Target, Mytilus C-type lectin superfamily 17 member A: MGLIYAVLFAGLYITVSEGCIDGWVQHNDMCYFLSHDKATWYEALAVCSSVFGTLAEPSSADLQNFLVSQIPKNSSFPHQHFKYWIGISDVFKETHWMFISTQQLVSKTFWYPGEPNNNIATGLDNTDEDCVLFNWDGKGSWNDFSCTSRYLFICQKEDADVNVIG

Starting nanobody, numbered sequentially: QVQLVESGGGLVQAEGSLRLSCLVSGDASNIYAWGWYRQAPGKQREFVARIIVAGYKGYADSVRGRFTISKDNSKKTLYLQMGSLQPEDTAVYYCRLINDGSYWGQGTQVTVSS

Folding the sequences together gives this model.
């Protein structure tokens, strides 16, 4: 439940639910959740979908910087960065990086230098799908990795709707 | 523990249609992706179509608009409806399920004559 404002106006109470549910952080009109459990990319997508969201789709430098600011620092191992699945993959067309929610090609990218490595064949066949990890370098850079590997993940969803009791 | 059996392949003339089926038996819980792949002689196995969790579907460019993937959970069957078939669609078609690893069927031959 977000922050509720009660406005007294001629005996009418109007409640406005603002912000994100507990555990989610707001940026603009979206809410983001940084997971505490690791999952495969597919499992992460299912979890985000179960709450009517999807994996985060960082499409701007502003969103990139915001998400980095929300990531806990690894004080025990400062050179090891927490890495998160995001909603970008080539599961629909090999070597073509698409946002999962719209299946549109990603035009503005934030790859770690030298990535993506489009030669990630497993040696038996050319069918392995790759997914995008966020924060490979602690600065939000992207790296491509096997979708069946287990990492933390970031969900996104729209803000709660404003309900007017009238 | 999961077994996949493809069927519906065969010989068809160009511009024809076929419907492939993949019957899933055993414990199919925790499956997050369902797909069709194909392998022509002397070539690597290639992606054709996929359904992933949350219902998203994807297709290889070479088949988009001509092939339709679907599944029927009550019949535990994955389908590939193939239309406007061309000789280059000739291949062995495999179904695949993905969870912690992957499961493959034995394949079904599709041959498209010109």
């Amino acid at each position: 439940m977000g922050l509720i404002y009660a406005v007294l106006f001629a005996g009418l109470y109007i409640t406005v639910s603002e912000g994100c549910i507990d555990g989610w952080v707001q940026h603009n009109d979206m809410c983001y959740f940084l997971s505490h459990d690791k999952a495969t990319w597919y499992e992460a997508l299912a979890v985000c979908s179960s709450v009517f969201g999807t994996l985060a789709e960082p499409s701007s430098a502003d969103l990139q910087n915001f998400l980095v600011s929300q990531i806990p620092k690894n004080s025990s191992f400062p050179h090891q960065h927490f890495k998160y699945w995001i909603g970008i993959s080539d599961v629909f067309k090999e070597t073509h990086w698409m946002f999962i929610s719209t299946q549109q090609l990603v035009s503005k990218t934030f790859w770690y230098p030298g990535e993506p490595n489009n030669n990630i064949a497993t040696g038996l066949d050319n069918t392995d799908e790759d997914c995008v990890l966020f924060n490979w370098d602690g600065k939000g850079s992207w790296n491509d990795f096997s979708c069946t590997s287990r990492y933390l993940f970031i969900c996104q969803k729209e803000d709660a709707d404003v309900n007017v009791i009238g | 523990q999961v077994q996949l059996v493809e069927s519906g392949g065969g010989l068809v003339q160009a511009e024809g249609s076929l419907r492939l089926s993949c019957l899933v038996s055993g414990d199919a819980s925790n499956i997050y992706a369902w797909g069709w792949y194909r392998q022509a002689p002397g070539k690597q196995r290639e992606f054709v179509a996929r359904i992933i969790v949350a219902g998203y579907k994807g297709y290889a460019d070479s088949v988009r608009g001509r092939f339709t993937i679907s599944k029927d959970n009550s019949k535990k069957t994955l389908y590939l409806q193939m239309g406007s078939l061309q000789p280059e669609d000739t291949a062995v078609y495999y179904c695949r399920l993905i969870n912690d690893g992957s499961y493959w069927g034995q394949g079904t031959q599709v041959t498209v004559s010109s």

Every structure and binding effect described here is a computational prediction rather than a measurement.

## Mutant 1: G58->E

The G58->E mutant is predicted to bind more weakly than the starting nanobody, which remains the working design. In the binder's CDR2, G58 only grazes target F92. Glutamate adds bulk and charge where there may be little room, and no reliable pose emerges.

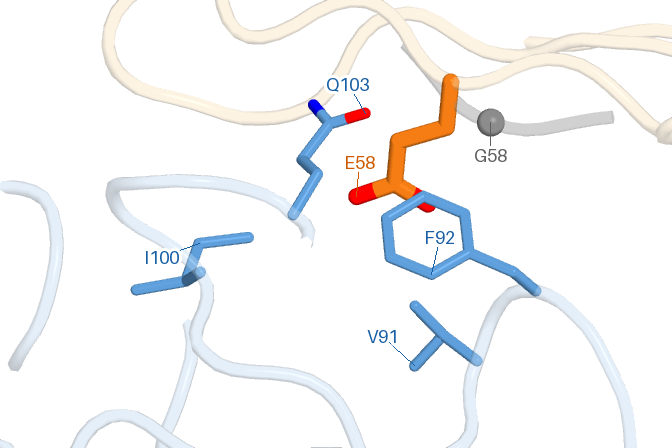
G58->E near target V91, F92, I100 and Q103, with the old side chain gray, the new one orange and target residues blue. Throughout, dashed lines are the polar contacts of just the one model drawn; the description keeps to bonds found in a majority of the models.

## Mutant 2: V53->Y

V53->Y is a large predicted loss for binding. V53 in CDR2 rests against target helix residues L45 and A46. The mutant cannot be placed with confidence, perhaps because a spot that suits valine cannot hold an aromatic ring.

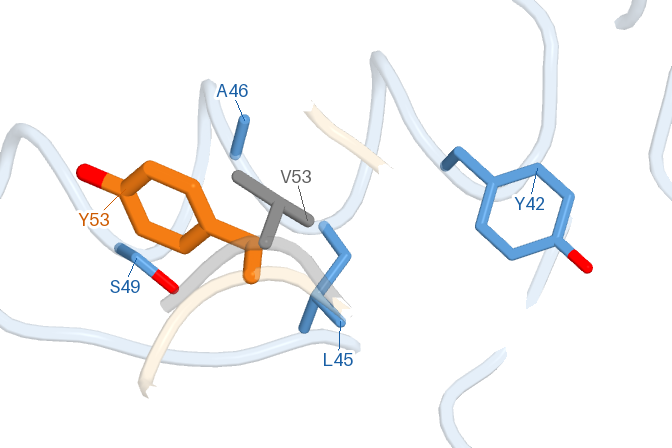
V53->Y near target Y42, L45, A46 and S49.

## Mutant 3: I52->F + D100->Q

For I52->F + D100->Q, predicted affinity falls sharply. I52 in CDR2 nestles among target W41, Y42, L45 and F92, while D100 in CDR3 forms a salt bridge with target R150 and sits near the like-charged target E43. Phenylalanine could crowd the hydrophobic patch and glutamine removes the charge, but the pose is uncertain and neither mutation can be blamed alone.

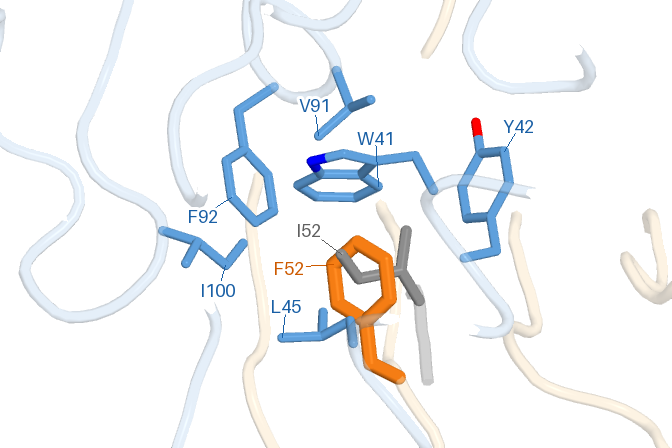
I52->F near target W41, Y42, L45 and F92.

## Mutant 4: Y56->M

Set against the working design, Y56->M is modelled as a weaker binder. This CDR2 tyrosine covers target L45, F92, I100 and S101, whereas methionine reaches only F92 and I100. The broad ring seems to matter more than the contacts gained elsewhere, from binder Q44 to target L124 and binder I98 to target Y42.

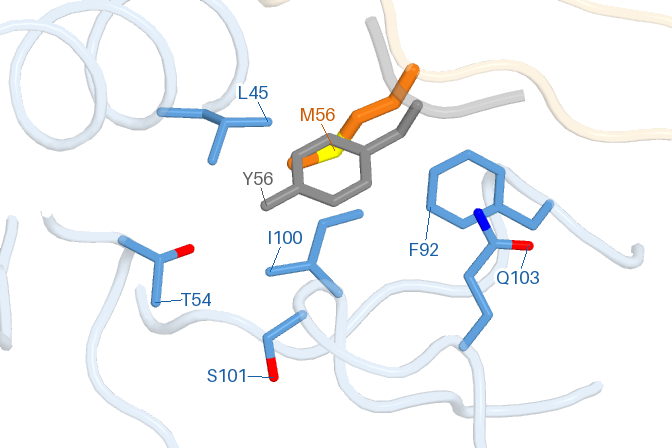
Y56->M near target L45, F92, I100 and S101.

## Mutant 5: I98->V

I98->V is predicted to be binding-neutral and is not kept. I98 in CDR3 brushes target Y42, E129 and T148. The shorter valine settles against Y42, apparently an even trade.

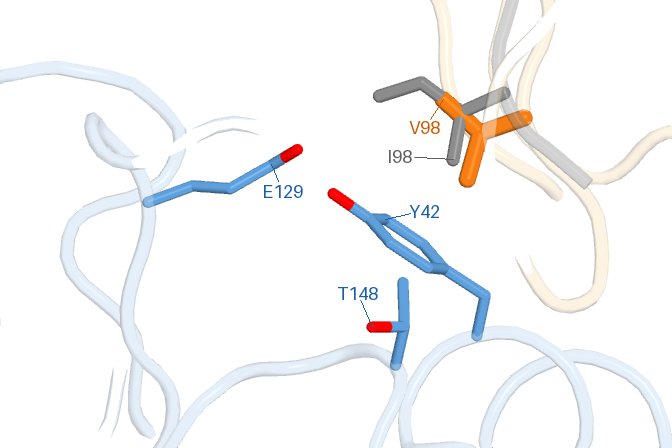
I98->V near target Y42, E129 and T148.

## Mutant 6: Y32->K

With Y32->K, computed affinity drops steeply. Y32 in CDR1 lies against target Y42 and E43. Lysine could in principle pair with that glutamate, yet no dependable pose results, suggesting that charge cannot replace the ring's packing.

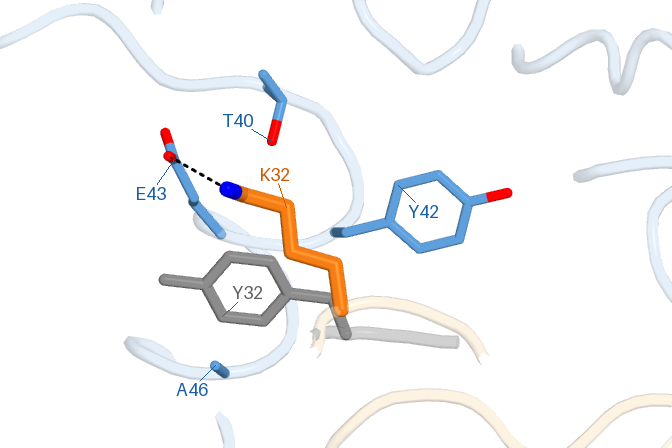
Y32->K near target T40, Y42, E43 and A46.

## Mutant 7: K57->I

The K57->I mutant is a stronger predicted binder and becomes the working design. Both residues at this CDR2 position hydrogen-bond to target Q103 through the backbone, which needs no particular side chain. Binder Y56 loses its contact with target S101, and nothing in these contacts explains the gain.

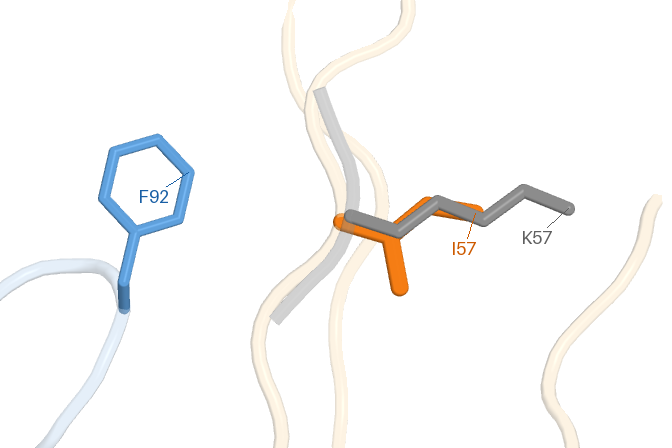
K57->I near target F92.

## Mutant 8: Y59->V + D100->E

Y59->V + D100->E is a predicted gain for binding, and both mutations are carried forward. Position 59 in CDR2 skims target F92 before and after, and in this comparison neither acid at binder position 100 holds a steady contact. The source of the gain is unclear, so the credit belongs to the pair.

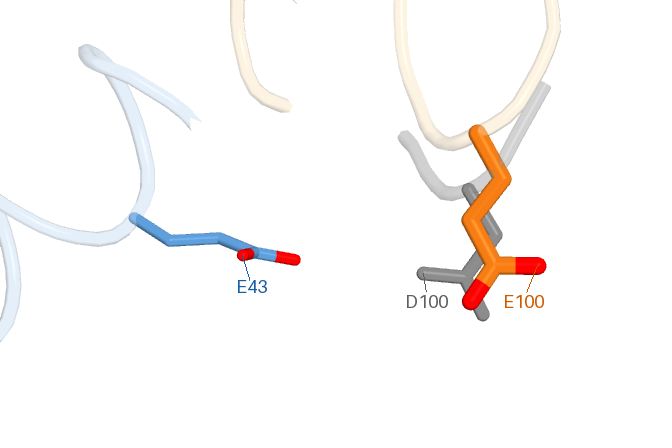
D100->E near target E43.

## Mutant 9: V53->S

For V53->S, predicted affinity falls far below that of the working design. V53 now leans on target Y42 and L45, and small, polar serine gives no trustworthy pose. Since tyrosine also fares badly, this site seems to need a side chain both compact and hydrophobic.

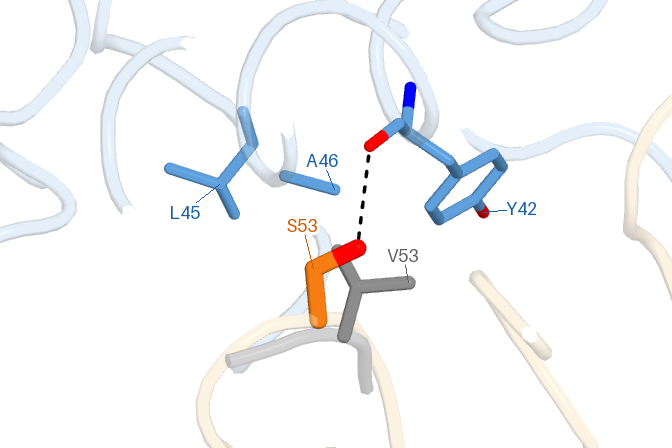
V53->S near target Y42, L45 and A46.

## Mutant 10: I57->K

The I57->K reversion is modelled as a roughly equivalent binder, so I57 stays. The backbone hydrogen bond to target Q103 persists. Isoleucine's earlier advantage does not show alongside binder V59 and E100, so it may depend on the surrounding sequence.

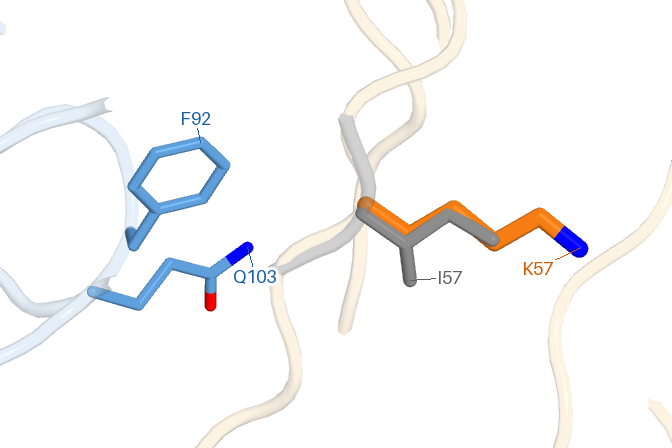
I57->K near target F92 and Q103.

## Mutant 11: G58->A

G58->A is a computed loss for binding. Glycine lightly touches target F92 and Q103, while alanine presses its methyl group against F92. Closer contact need not help: glycine may allow a spacing or backbone shape that even a small side chain disturbs.

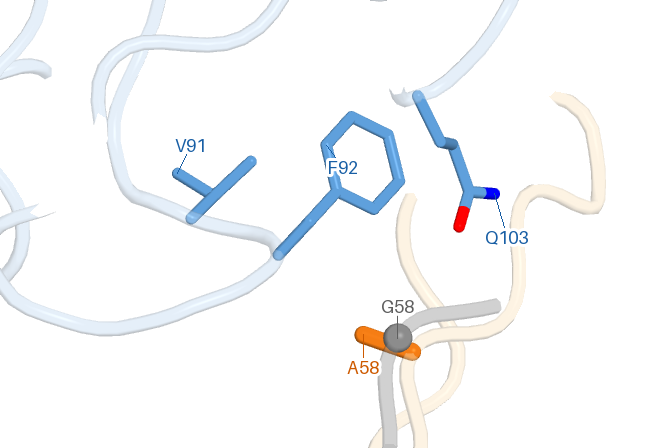
G58->A near target V91, F92 and Q103.

## Mutant 12: R96->T

With R96->T, predicted affinity stays about level, and R96 is retained. This CDR3 arginine lies against target T127, hydrogen-bonds to its backbone and forms a salt bridge with target E129. Threonine makes no lasting contact, and binder A33 also leaves target Y42. New packing of binder R50 on target F92 and binder I52 on target I100 may compensate.

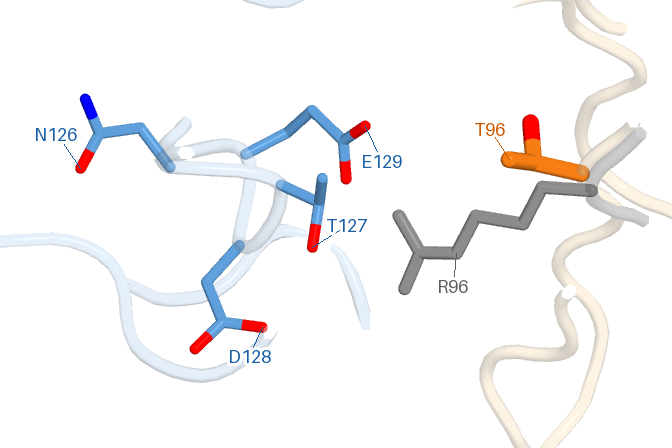
R96->T near target N126, T127, D128 and E129.

## Mutant 13: I98->L

The I98->L mutant is predicted to bind more strongly and becomes the working design. Isoleucine only grazes target Y42 and E129, while leucine packs against the Y42 ring, which binder A33 ceases to do. Valine reaches that ring too, without benefit, so leucine's length and more distant branch point may give the better fit.

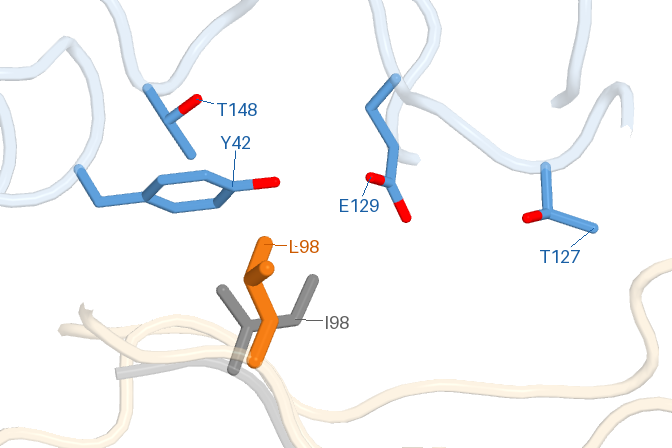
I98->L near target Y42, T127, E129 and T148.

## Mutant 14: A33->T + G58->Y

A33->T + G58->Y is a predicted loss for binding. Two glancing contacts grow firmer: T33 in CDR1 sits against target Y42, and Y58 against target F92, also reaching K93. Binder S102 gains a hydrogen bond to target D125. However, binder Y37, R50 and I52 lose their packing on target T127, E129 and Y42, respectively. The added bulk may shift the interface, though the two mutations' shares cannot be separated.

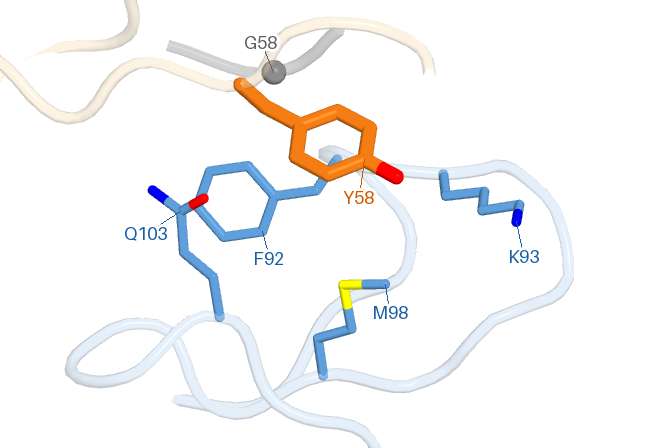
G58->Y near target F92, K93, M98 and Q103.

## Mutant 15: Y56->R

For Y56->R, modelled affinity falls sharply. Tyrosine spans target L45, F92 and I100. Arginine keeps only the F92 packing and hydrogen-bonds to the backbone of target I100, while binder Y32 loses target T148. As with methionine, poorer coverage of the hydrophobic patch is a likely cause, and placing a charge there may add to the cost.

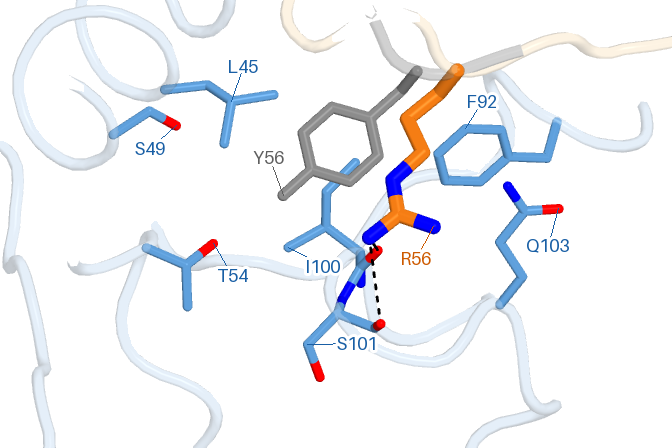
Y56->R near target L45, F92 and I100.

## Mutant 16: Y32->I + R96->G

Set against the working design, Y32->I + R96->G is a far weaker predicted binder. Y32 now contacts target T40, Y42, E43 and T148, with a hydrogen bond to E43. R96 bonds to the backbone of target T127 and pairs with target D128 and E129. The replacement side chains cannot make those polar bonds, but the pose is unreliable and either mutation could be responsible.

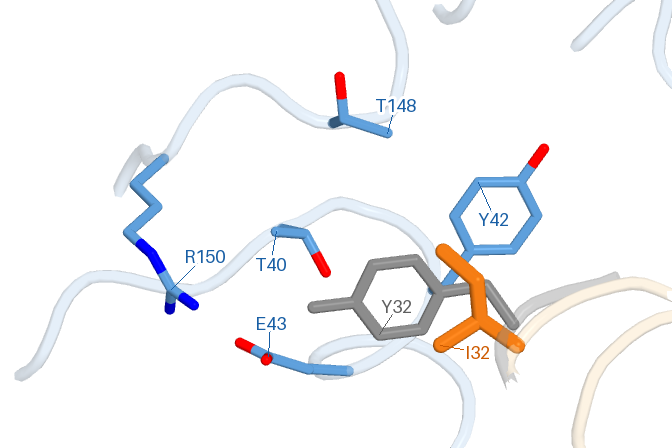
Y32->I, laid onto the earlier design's pose, near target T40, Y42, E43 and T148.

## Mutant 17: Y32->R + G58->S

Y32->R + G58->S is a large computed loss, with no convincing pose. It removes the ring lying on target Y42 and E43 and adds a side chain where glycine skims target F92. Earlier single mutations at both positions are unfavorable, so both may contribute.

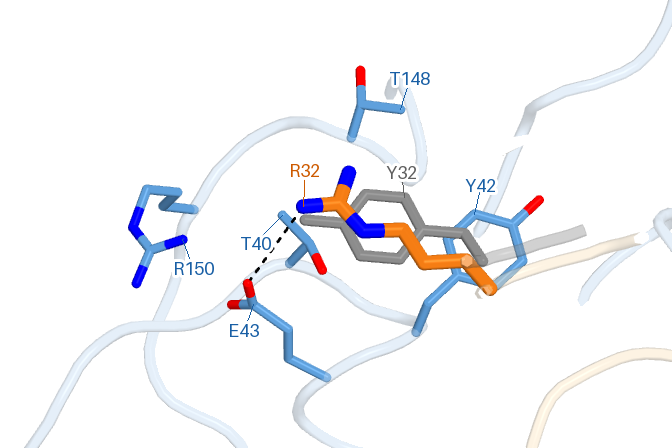
Y32->R near target T40, Y42, E43 and T148.

## Mutant 18: R96->I

With R96->I, predicted affinity drops steeply. Isoleucine barely reaches target T127, giving up the hydrogen bond to its backbone and the salt bridges to target D128 and E129. Lost charge is an incomplete explanation, because threonine is tolerated in an earlier working design. This acidic loop may accept a small polar neighbor more readily than a hydrophobic one, or arginine may matter more once binder L98 is present.

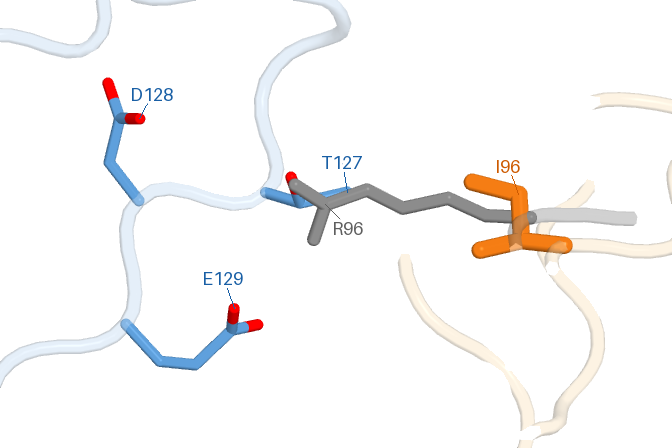
R96->I near target T127, D128 and E129.

## The final design and what the target favors

The best design is mutant 13: QVQLVESGGGLVQAEGSLRLSCLVSGDASNIYAWGWYRQAPGKQREFVARIIVAGYIGVADSVRGRFTISKDNSKKTLYLQMGSLQPEDTAVYYCRLLNEGSYWGQGTQVTVSS

It carries K57->I + Y59->V + I98->L + D100->E and is predicted to bind far better than the start, with moderate confidence in the modelled interface.

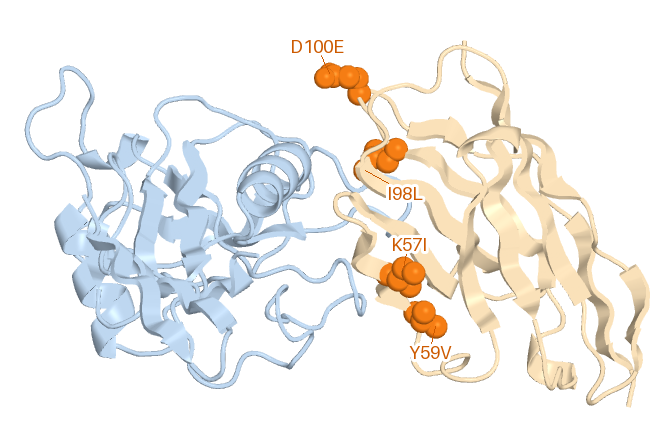
The final complex, with the target pale blue, the binder pale orange and side chains that differ from the start as orange spheres.

The predictions favor closely fitted hydrophobic cover over target Y42, L45, F92 and I100. On the binder, that means tyrosines at 32 and 56, compact valine at 53, leucine at 98 and isoleucine at 52, although the last is tested only in a double mutant. Glycine is preferred at 58.

Polar contacts complete the modelled interface. Binder Y37, R50 and R96 engage the target's T127 to E129 loop, binder D61 pairs with target K93, and binder E100 pairs with target R150 in the final model, despite lying near target E43. Binder Y37, R50 and D61 are untested, V59 and E100 are supported only together, and position 57 holds target Q103 through its backbone with either side chain tried.

The predictions argue against replacing either tyrosine ring at 32 or 56, putting a bulky or polar residue at 53, adding a side chain at 58, or setting isoleucine at 96 against the target's acidic loop.